# Mutating an antibody Fv against ribosomal protein eL31

The target is the archaeal large ribosomal subunit protein eL31: MEERIYTVPLRRHFLKKTRVKRAKAAVNALRRFVKRHMKVEEDELIRIDPKVNEAIWARGAKKPPARIKVLVQKVRREDETHVVYVKLPEEES

The starting Fv, numbered sequentially along each chain, is: VH: EVQLVESGGGVVQPGRSLRLSCAASGFTFSIFAVHWVRQAPGRGLEWVAVIRFPKNKKHYVDSVKGRFTISRDNSKNTLYLQMNSLRAEDTAVYFCASENVDSGAGLDYWGQGTLVTVSS VL: DIQMTQSPSSLSASVGDRVTITCRASQSIIILLNWYQQKPGKAPNLLIFAGSLLASGVPSRFSGSGSGTEFTLTISSLQPEDFAAYYCLQDLKYPWTFGQGTRLEIK

Predicted structure:
């Protein structure tokens, strides 16, 4: 299992969109970031924890966070496919 | 959201064939794989087969290899399970279930199931 | 093939109880363990994926833990709608395999 923490910049990617589309654009930017940095193939799955999606949508469609800190885990199945999980990092204490 | 509906179940004699259908609707572009899972009456769940997109890679549980074939109609959102040389132990409710990009698990959408009874 | 063994096979409990169900894999499945709930005559519903991640819309009284070969589903305070069958599923290696199931009944 390969595992990394990223602080993913979102603002420059969602500012290109109309206000009502910004949270969706932020989620799409997160997916692209993870695909690029974890070298995810087109036939491999990226699974975003609903809690991450909720964090991006927490203030509505118009006000996603400028960046989000995520834990990304890449697990290889024995058939060489990978499943990539994107979750919120655990809090210290 | 994805919806799955199975059909084609029924009562057949051993050695006969049956074809099940799984019709997908909703956000079907998000489906990465479709599986068949069966449950004999009063028993647990058993994974049967998968077809993985886009290359249509297929895998089967050993007990059905050579007898069952999973396939997809590319012009429709329909998955098939062709079941040949049916045996009494194939008697079960058959579910189709999908893996999807916008959810977190391997089998996150399920159909209602269709009953196959193999008896003399 | 990876065998999945659930314990207990059946359990009687009262509303408000804390319940723990365990699933053991015959070899490491890393974190690739899912939990499902099935009510009579219905399809299974996903509760937990990747060992510990709560599926969308699932009440927070459900939690999952574990990695490697041993995984636990916990219901912190049983509700009347929680009486059902529960299954674990490994999705590391084909054939994918379920545990034999745990039936949770009203005491």
């Amino acid at each position: 299992m390969e595992e990394r923490i990223y602080t993913v910049p979102l603002r420059r990617h969602f500012l290109k969109k109309t206000r009502v589309k910004r949270a969706k654009a932020a989620v799409n930017a997160l997916r692209r970031f993870v695909k690029r940095h974890m070298k995810v193939e087109e036939d491999e799955l990226i699974r975003i924890d609903p809690k991450v999606n909720e964090a991006i949508w927490a203030r509505g469609a118009k006000k996603p966070p400028a960046r989000i800190k995520v834990l990304v885990q890449k697990v290889r199945r024995e058939d060489e496919t990978h499943v990539v999980y994107v979750k919120l990092p655990e809090e210290e204490s | 959201e994805v919806q799955l509906v199975e059909s084609g179940g029924g009562v057949v004699q051993p050695g006969r064939s049956l074809r099940l259908s799984c019709a997908a609707s909703g956000f079907t572009f998000s489906i990465f794989a479709v599986h068949w899972v069966r449950q004999a009456p009063g028993r647990g769940l058993e994974w049967v087969a998968v077809i993985r997109f886009p290359k249509n890679k297929k895998h089967y549980v050993d007990s059905v290899k050579g007898r069952f074939t999973i396939s997809r109609d590319n012009s429709k959102n329909t998955l098939y399970l062709q079941m040949n040389s049916l045996r009494a132990e194939d008697t079960a409710v058959y579910f189709c279930a999908s893996e999807n990009v916008d959810s977190g698990a391997g089998l996150d959408y399920w159909g209602q199931g269709t009953l196959v009874t193999v008896s003399s | 093939d990876i065998q999945m063994t659930q314990s207990p096979s059946s359990l009687s409990a009262s509303v408000g109880d804390r319940v723990t169900i365990t699933c053991r894999a015959s070899q490491s499945i890393i974190i690739l363990l899912n939990w499902y709930q099935q009510k009579p005559g219905k399809a299974p519903n996903l509760l937990i994926f990747a060992g510990s991640l709560l599926a969308s819309g699932v009440p927070s009284r459900f939690s999952g833990s574990g990695s490697g070969t041993e995984f636990t589903l916990t219901i912190s305070s049983l509700q009347p709608e929680d009486f059902a069958a529960y299954y674990c599923l490994q999705d590391l290696k084909y054939p994918w395999t379920f545990g034999q199931g745990t039936r949770l009944e009203i005491k």

Nothing here is measured: all structures and effects on binding come from a prediction model.

## Light-chain I30G + S52D

The short version for light-chain I30G + S52D: binding is predicted to be worse than in the starting design. Ile30, in CDR-L1, lies against target Met1 and Val75, while Ser52, in CDR-L2, only grazes target Lys87. The mutant cannot be placed reliably on the target, so its contacts are unknown. Glycine has no side chain to cover those nonpolar neighbors, which may explain the loss, although Asp52 could also contribute.

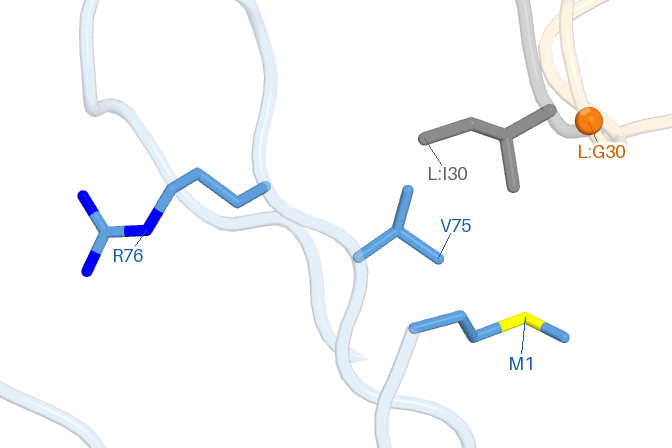
Light-chain I30G near target Met1, Val75 and Arg76, with the old side chain gray, the new one orange and target residues blue. Here and below, any dashes link polar atoms that lie close in one sampled model; a bond that most other predictions lack is treated as absent in the text.

## Heavy-chain D108E + light-chain A50S

Against the best design so far, still the starting one, heavy-chain D108E + light-chain A50S is predicted to lose on binding. Asp108, in CDR-H3, sits at the edge of target Arg47, and Ala50, in CDR-L2, rests on target Tyr85. Both mutations look mild, yet the model finds no dependable pose. A hydroxyl may be unwelcome against the aromatic ring, or the longer acid may fit poorly.

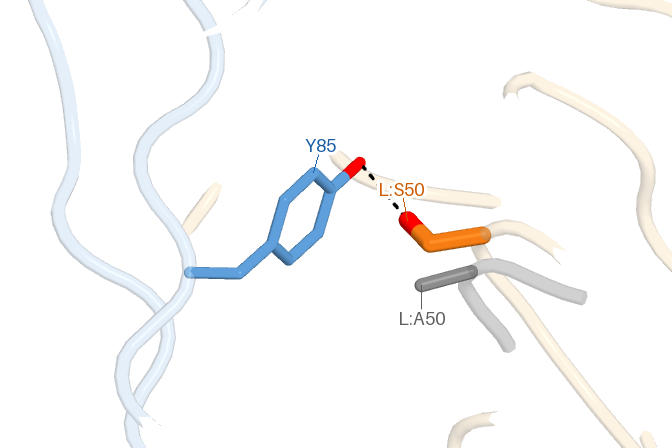
Light-chain A50S beside target Tyr85.

## Heavy-chain G106N + light-chain Y94D

For heavy-chain G106N + light-chain Y94D, the predicted change in binding is a decrease. Gly106, in CDR-H3, brushes target Arg47, and Tyr94, in CDR-L3, leans on target Asp79. The mutant's placement is uncertain, so any explanation is inference. Aspartate at 94 would replace a broad ring with a negative charge beside another negative charge, and asparagine may crowd position 106.

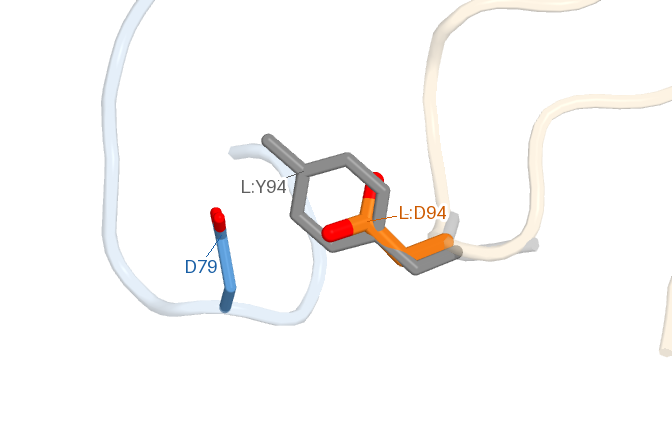
Light-chain Y94D near target Asp79, with the mutant laid onto the earlier design's pose.

## Heavy-chain R52Y + S103G + light-chain I31Y

Compared with the best design so far, heavy-chain R52Y + S103G + light-chain I31Y is computed to bind far worse. Arg52, in CDR-H2, lies near the like-charged target Arg77, and Ser103, in CDR-H3, makes glancing contact with target Arg47. Ile31, in CDR-L1, nestles among target Met1, Val75 and Tyr85, where tyrosine may be too bulky. With three mutations and no trustworthy pose, none can be singled out.

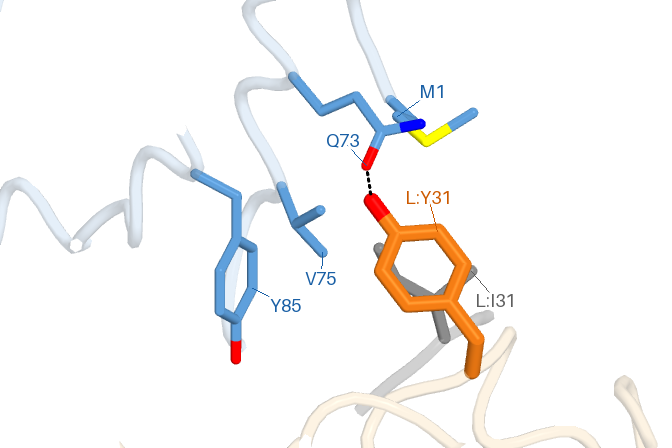
Light-chain I31Y among target Met1, Gln73, Val75 and Tyr85.

## Light-chain S56N + D91T

In short, light-chain S56N + D91T is expected to leave binding about the same. In CDR-L3, Asp91 forms a salt bridge and a backbone hydrogen bond with target Arg77; threonine keeps only the hydrogen bond. In CDR-L2, Ser56 rests on target Pro50, whereas asparagine just skims Pro50 and Arg47. The salt bridge appears dispensable, perhaps because its attraction barely repays the cost of stripping water from the charges. The starting design stays.

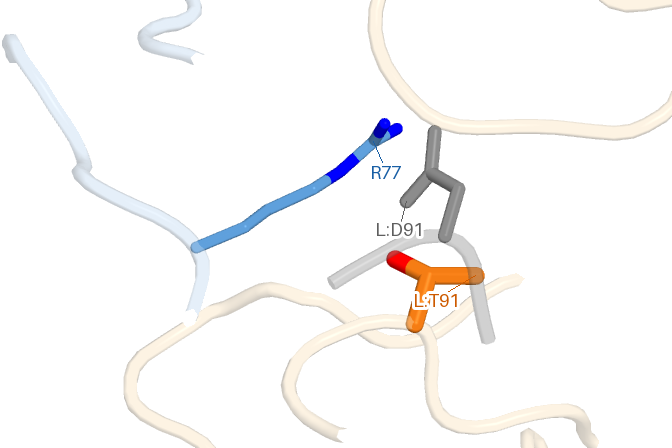
Light-chain D91T beside target Arg77.

## Heavy-chain F32Y + V101K + light-chain D91I

Set against the best design so far, heavy-chain F32Y + V101K + light-chain D91I is predicted to win on binding. In CDR-H1, Tyr32 keeps phenylalanine's contact with target Leu45 and adds Glu44. In CDR-H3, Val101 only brushes target Arg31 and Ile46, while Lys101 makes a backbone hydrogen bond to Arg31. Ile91 gives up aspartate's bonds to target Arg77 and touches Arg77 and Tyr85 lightly.

The neighbors rearrange too. Target Arg77 loses its salt bridge to heavy-chain Glu99 and its contact with light-chain Trp96, and meets light-chain Leu32 instead. Light-chain Tyr94 leaves target Asp79. Nonpolar contact seems an adequate substitute for charge pairing at Arg77, though the gain belongs to the three mutations together. All three are carried forward.

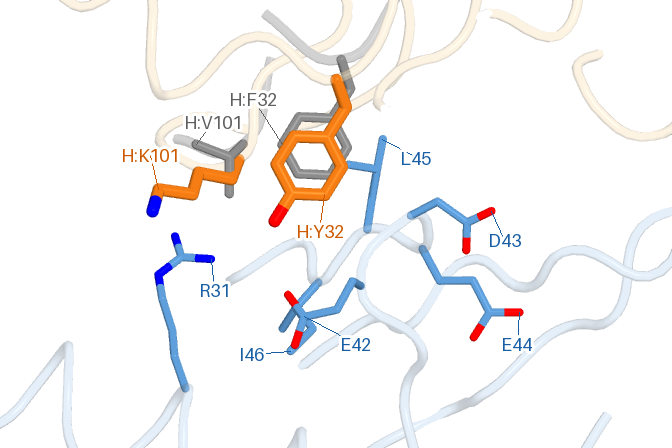
Heavy-chain F32Y and V101K near target Arg31, Glu44, Leu45 and Ile46.

## Heavy-chain Y32F + light-chain I91D

The modelled effect of heavy-chain Y32F + light-chain I91D is a decrease in binding. These reversions leave only Lys101 from the previous step. Phe32 still contacts target Glu44 and Leu45 and adds Asp43. Target Arg77 regains its salt bridges to Asp91 and heavy-chain Glu99 but loses light-chain Leu32, and light-chain Lys93 loses a salt bridge to target Glu78. Tyr32, Ile91 or both therefore seem to matter, and restoring the charge pairs at Arg77 does not compensate.

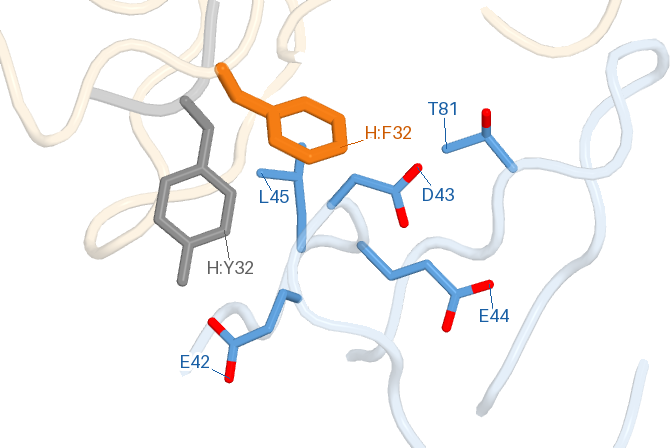
Heavy-chain Y32F beside target Asp43, Glu44 and Leu45.

## Heavy-chain A105S + light-chain L53E

Heavy-chain A105S + light-chain L53E is computed to bind worse than the best design so far. In CDR-H3, serine turns alanine's faint contact with target Arg47 into a backbone hydrogen bond, while heavy-chain Glu99 slips off target Leu45. In CDR-L2, Leu53 lies against both target Asp49 and Lys87. Glutamate forms a salt bridge with the lysine but also approaches the aspartate, so repulsion may outweigh the new bonds.

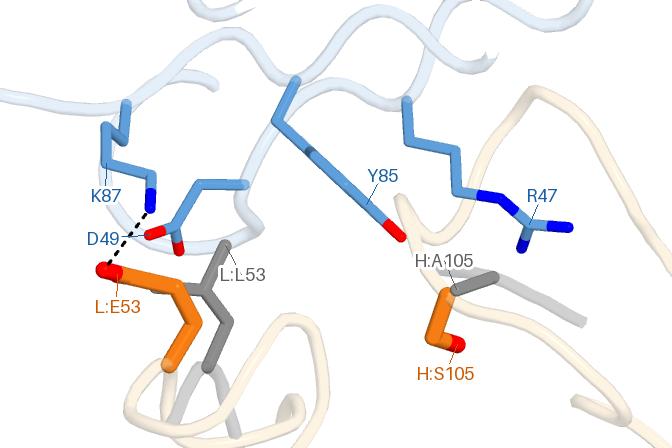
Light-chain L53E and heavy-chain A105S near target Arg47, Asp49, Tyr85 and Lys87.

## Light-chain I30L + L92I

The short version for light-chain I30L + L92I: essentially no predicted change in binding. Leu30 keeps target Val75 but lets go of Met1. In CDR-L3, Ile92 matches leucine, lying against target Arg77 and hydrogen-bonding to Glu78 backbone to backbone. Swapping these isomers preserves size and nonpolar character, which probably explains the tolerance. Neither mutation is kept.

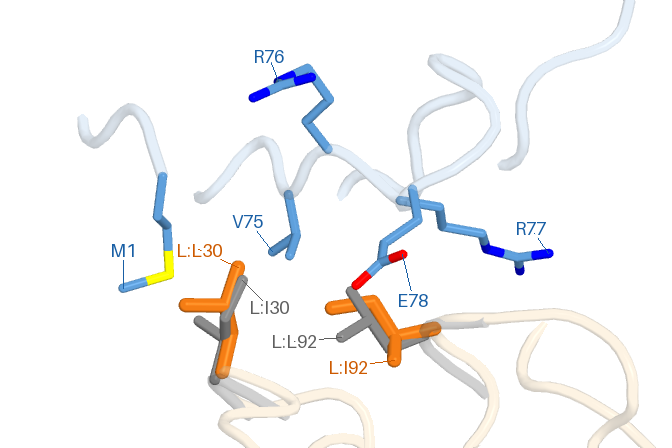
Light-chain L92I and I30L near target Met1, Val75, Arg77 and Glu78.

## Heavy-chain Y32F + light-chain I30G + L53M

Against the best design so far, heavy-chain Y32F + light-chain I30G + L53M loses on predicted binding. Phe32 again spans target Asp43, Glu44 and Leu45. Met53 keeps leucine's partners and adds target Tyr85, and light-chain Phe49 gains target Arg47. However, Gly30 makes no lasting contact, light-chain Ile31 loses target Met1, and heavy-chain Glu99 loses its salt bridge to Arg47. Uncovering the Met1 and Val75 patch is a plausible cause, consistent with the earlier Gly30 mutant.

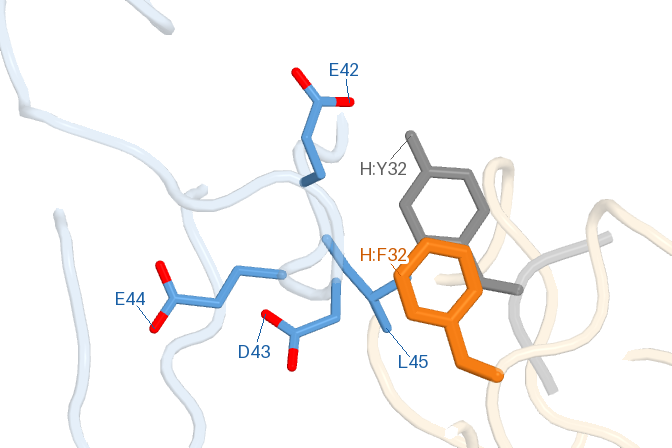
Heavy-chain Y32F next to target Glu42, Asp43, Glu44 and Leu45.

## Light-chain I31N + L54P

For light-chain I31N + L54P, the model predicts a large decrease in binding. Asn31 trades isoleucine's contacts with target Met1, Val75 and Tyr85 for a hydrogen bond to Gln73. In CDR-L2, Pro54 stays on the fringe of target Asp49 and Pro50, as leucine does. Heavy-chain Glu99 also parts from target Leu45 and Arg47. A hydrogen bond is probably poor payment for lost hydrophobic burial, though proline may also strain its loop.

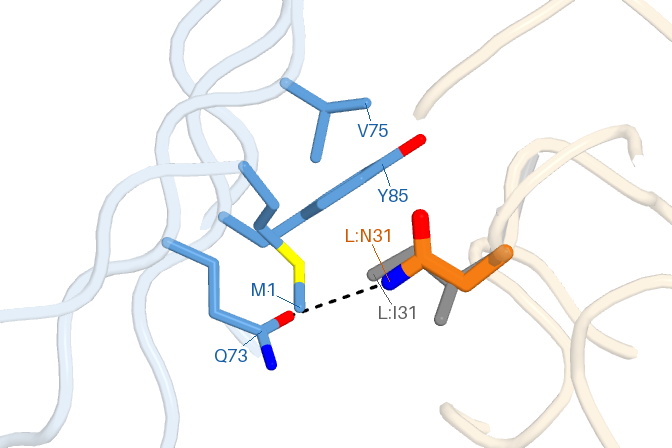
Light-chain I31N among target Met1, Gln73, Val75 and Tyr85.

## Heavy-chain Y32F + G106R

With the best design so far as reference, heavy-chain Y32F + G106R comes out worse in predicted binding. Arg106 brings a long, positive side chain close to target Arg47, and the Fv shifts on the target. Phe32 now just reaches target Asp43, heavy-chain Glu99 loses target Leu45 and Arg47, and light-chain Phe49 leaves target Pro50. Gains such as a salt bridge from heavy-chain Arg52 to target Asp79 do not compensate. Repulsion or crowding at 106 could drive the shift.

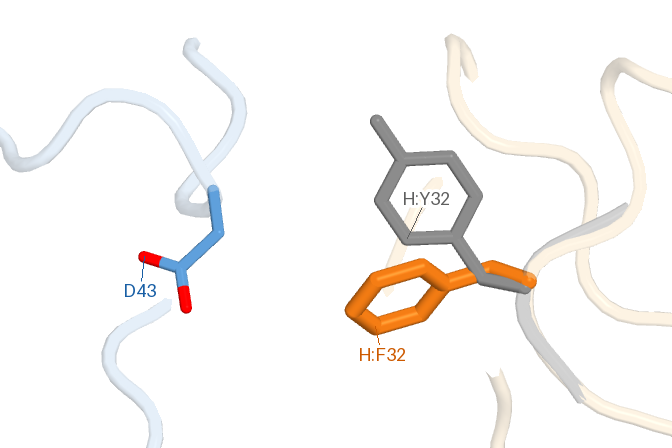
Heavy-chain Y32F near target Asp43, with the old binder laid onto the new pose.

## Heavy-chain Y32M + G104Y + light-chain L53D

In brief, heavy-chain Y32M + G104Y + light-chain L53D is expected to weaken binding. Met32 keeps target Glu44 and Leu45 and adds Asp43. In CDR-H3, Gly104 only skirts target Arg47, while Tyr104 reaches Pro50. Heavy-chain Ser103 gains a backbone hydrogen bond to Arg47, and heavy-chain Glu99 leaves Leu45 and switches its salt bridge from Arg47 to target Arg77. Asp53, like glutamate before it, pairs with target Lys87 at the price of nearing Asp49, a possible shared cause of both losses.

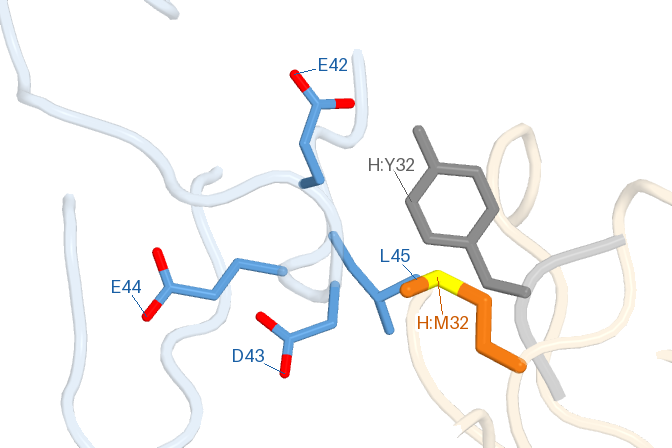
Heavy-chain Y32M beside target Asp43, Glu44 and Leu45.

## Heavy-chain S103Y + A105W + G106W

Against the best design so far, heavy-chain S103Y + A105W + G106W is predicted to lose heavily. Three small CDR-H3 residues become aromatic, yet Tyr103 and Trp106 only graze target Arg47, and Trp105 finds no stable partner. Heavy-chain Glu99 loses target Leu45, light-chain Leu53 loses target Asp49, and light-chain Lys93 loses its salt bridge to target Glu78. The rings appear to disturb the fit without finding a pocket to fill.

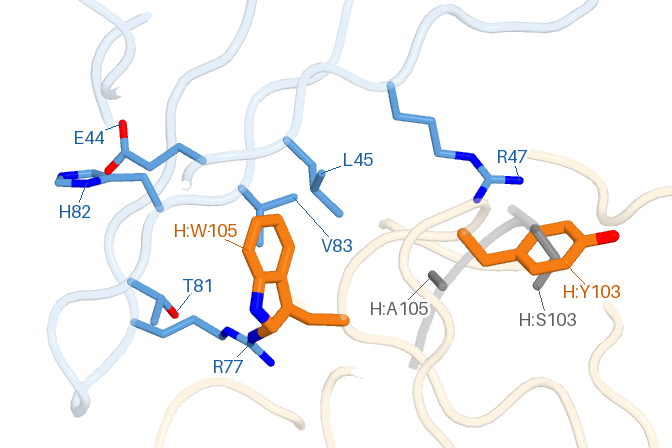
Heavy-chain A105W and S103Y near target Leu45, Arg47 and Arg77, with the old binder laid onto the new pose.

## Heavy-chain A105S + light-chain L53T

The computed change for heavy-chain A105S + light-chain L53T is a decrease in binding. Ser105 settles against target Arg47 and hydrogen-bonds to Tyr85, which looks helpful. The shorter Thr53 keeps target Asp49 but no longer reaches Lys87. Lost reach may be the cost, but both Ser105 mutants also alter position 53, so the two effects cannot be separated.

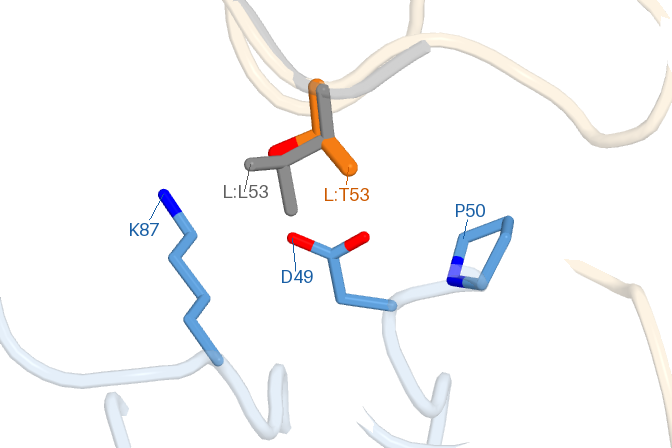
Light-chain L53T near target Asp49, Pro50 and Lys87.

## Heavy-chain S103G + G106S

Compared with the best design so far, heavy-chain S103G + G106S is predicted to bind far better. Ser103 has no persistent target contact, but Gly103 makes a backbone hydrogen bond to target Arg47. Ser106 turns glycine's faint touch into a hydrogen bond to the same arginine. Heavy-chain Asn100 now lies against Arg47, heavy-chain Gly104 makes a backbone hydrogen bond to target Tyr85, and light-chain Ile31 gains target Gln73. Heavy-chain Glu99 gives up Leu45 and its salt bridge to Arg47.

Glycine may let the loop bend closer, while serine offers a hydroxyl with less bulk than asparagine, arginine or tryptophan. S103G also appears in an earlier, far worse mutant, so credit goes to the pair. Both mutations are carried forward.

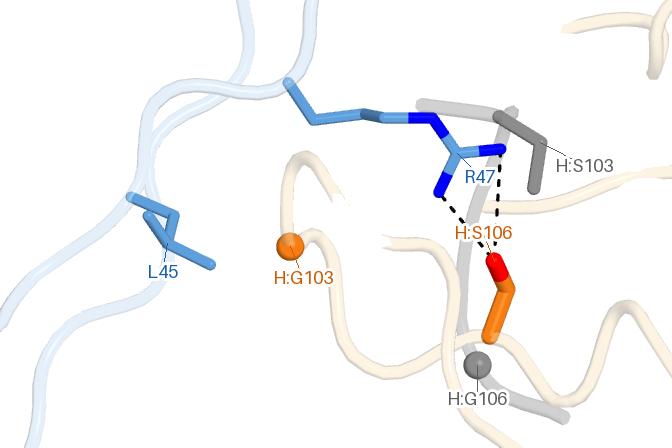
Heavy-chain S103G and G106S near target Leu45 and Arg47, with the old binder laid onto the new pose.

## Light-chain I31G + S56R + L92T

The short version for light-chain I31G + S56R + L92T: far worse predicted binding. Gly31 abandons target Met1, Gln73, Val75 and Tyr85. Thr92 loses the backbone hydrogen bond to target Glu78, while Arg56, like serine, merely brushes target Pro50. Heavy-chain Asn100 and Ser106 also lose their hold on target Arg47, and light-chain Leu53 leaves Tyr85. Emptying position 31 is a likely contributor, and the damage extends into the other chain.

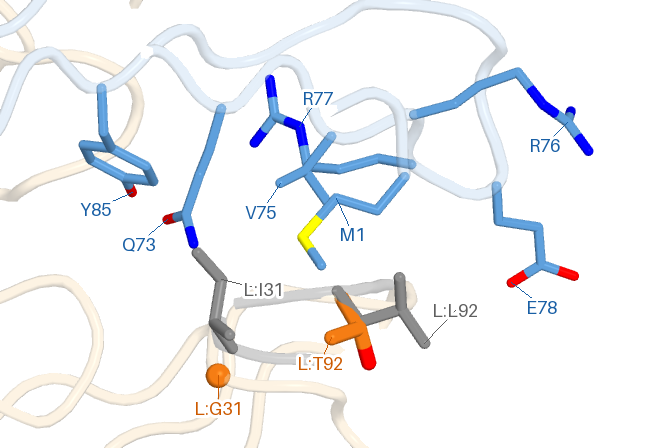
Light-chain I31G and L92T near target Met1, Val75, Glu78 and Tyr85.

## The resulting design and what eL31 asks of a binder

The best design overall carries heavy-chain F32Y + V101K + S103G + G106S and light-chain D91I. It has a confidently modelled interface and is predicted to bind far better than the starting Fv.

Its sequence is: VH: EVQLVESGGGVVQPGRSLRLSCAASGFTFSIYAVHWVRQAPGRGLEWVAVIRFPKNKKHYVDSVKGRFTISRDNSKNTLYLQMNSLRAEDTAVYFCASENKDGGASLDYWGQGTLVTVSS VL: DIQMTQSPSSLSASVGDRVTITCRASQSIIILLNWYQQKPGKAPNLLIFAGSLLASGVPSRFSGSGSGTEFTLTISSLQPEDFAAYYCLQILKYPWTFGQGTRLEIK

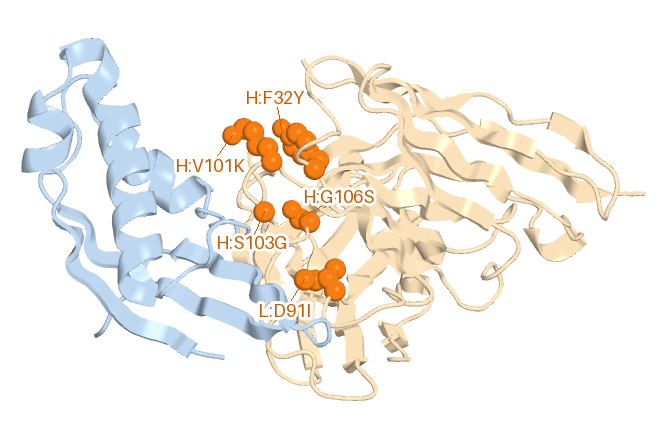
The whole final complex, with the target pale blue, the binder pale orange and side chains that differ from the start as orange spheres.

The predictions favor nonpolar light-chain residues over target Met1, Val75 and Tyr85. Ile30, Ile31, Leu32, Ala50 and framework Phe49 provide this cover. Position 30 tolerates leucine, but position 31 looks demanding: every mutant with tyrosine, asparagine or glycine there fares far worse, though each carries other mutations. Light-chain position 53 appears to suit a long, uncharged side chain such as leucine, spanning target Asp49 and Lys87. Light-chain 92, as leucine or isoleucine, holds target Glu78 through its backbone.

Around target Arg47, the predictions favor a CDR-H3 of small residues that can hydrogen-bond. Heavy-chain Gly103 and Ser106 engage the arginine, supported by Asn100 and a salt bridge from Asp108, while Gly104 bonds to target Tyr85. Heavy-chain Tyr32 and Lys101 and light-chain Ile91 are favored as a group, although none is a prominent contact in the final model.

The same predictions argue against stripping side chains from light-chain 30 and 31, placing an acid beside target Asp49, and putting bulk or positive charge into heavy-chain 103 to 106. Salt bridges to target Arg77 appear optional, and should not be pursued at the expense of the nonpolar cover or the close fit around Arg47.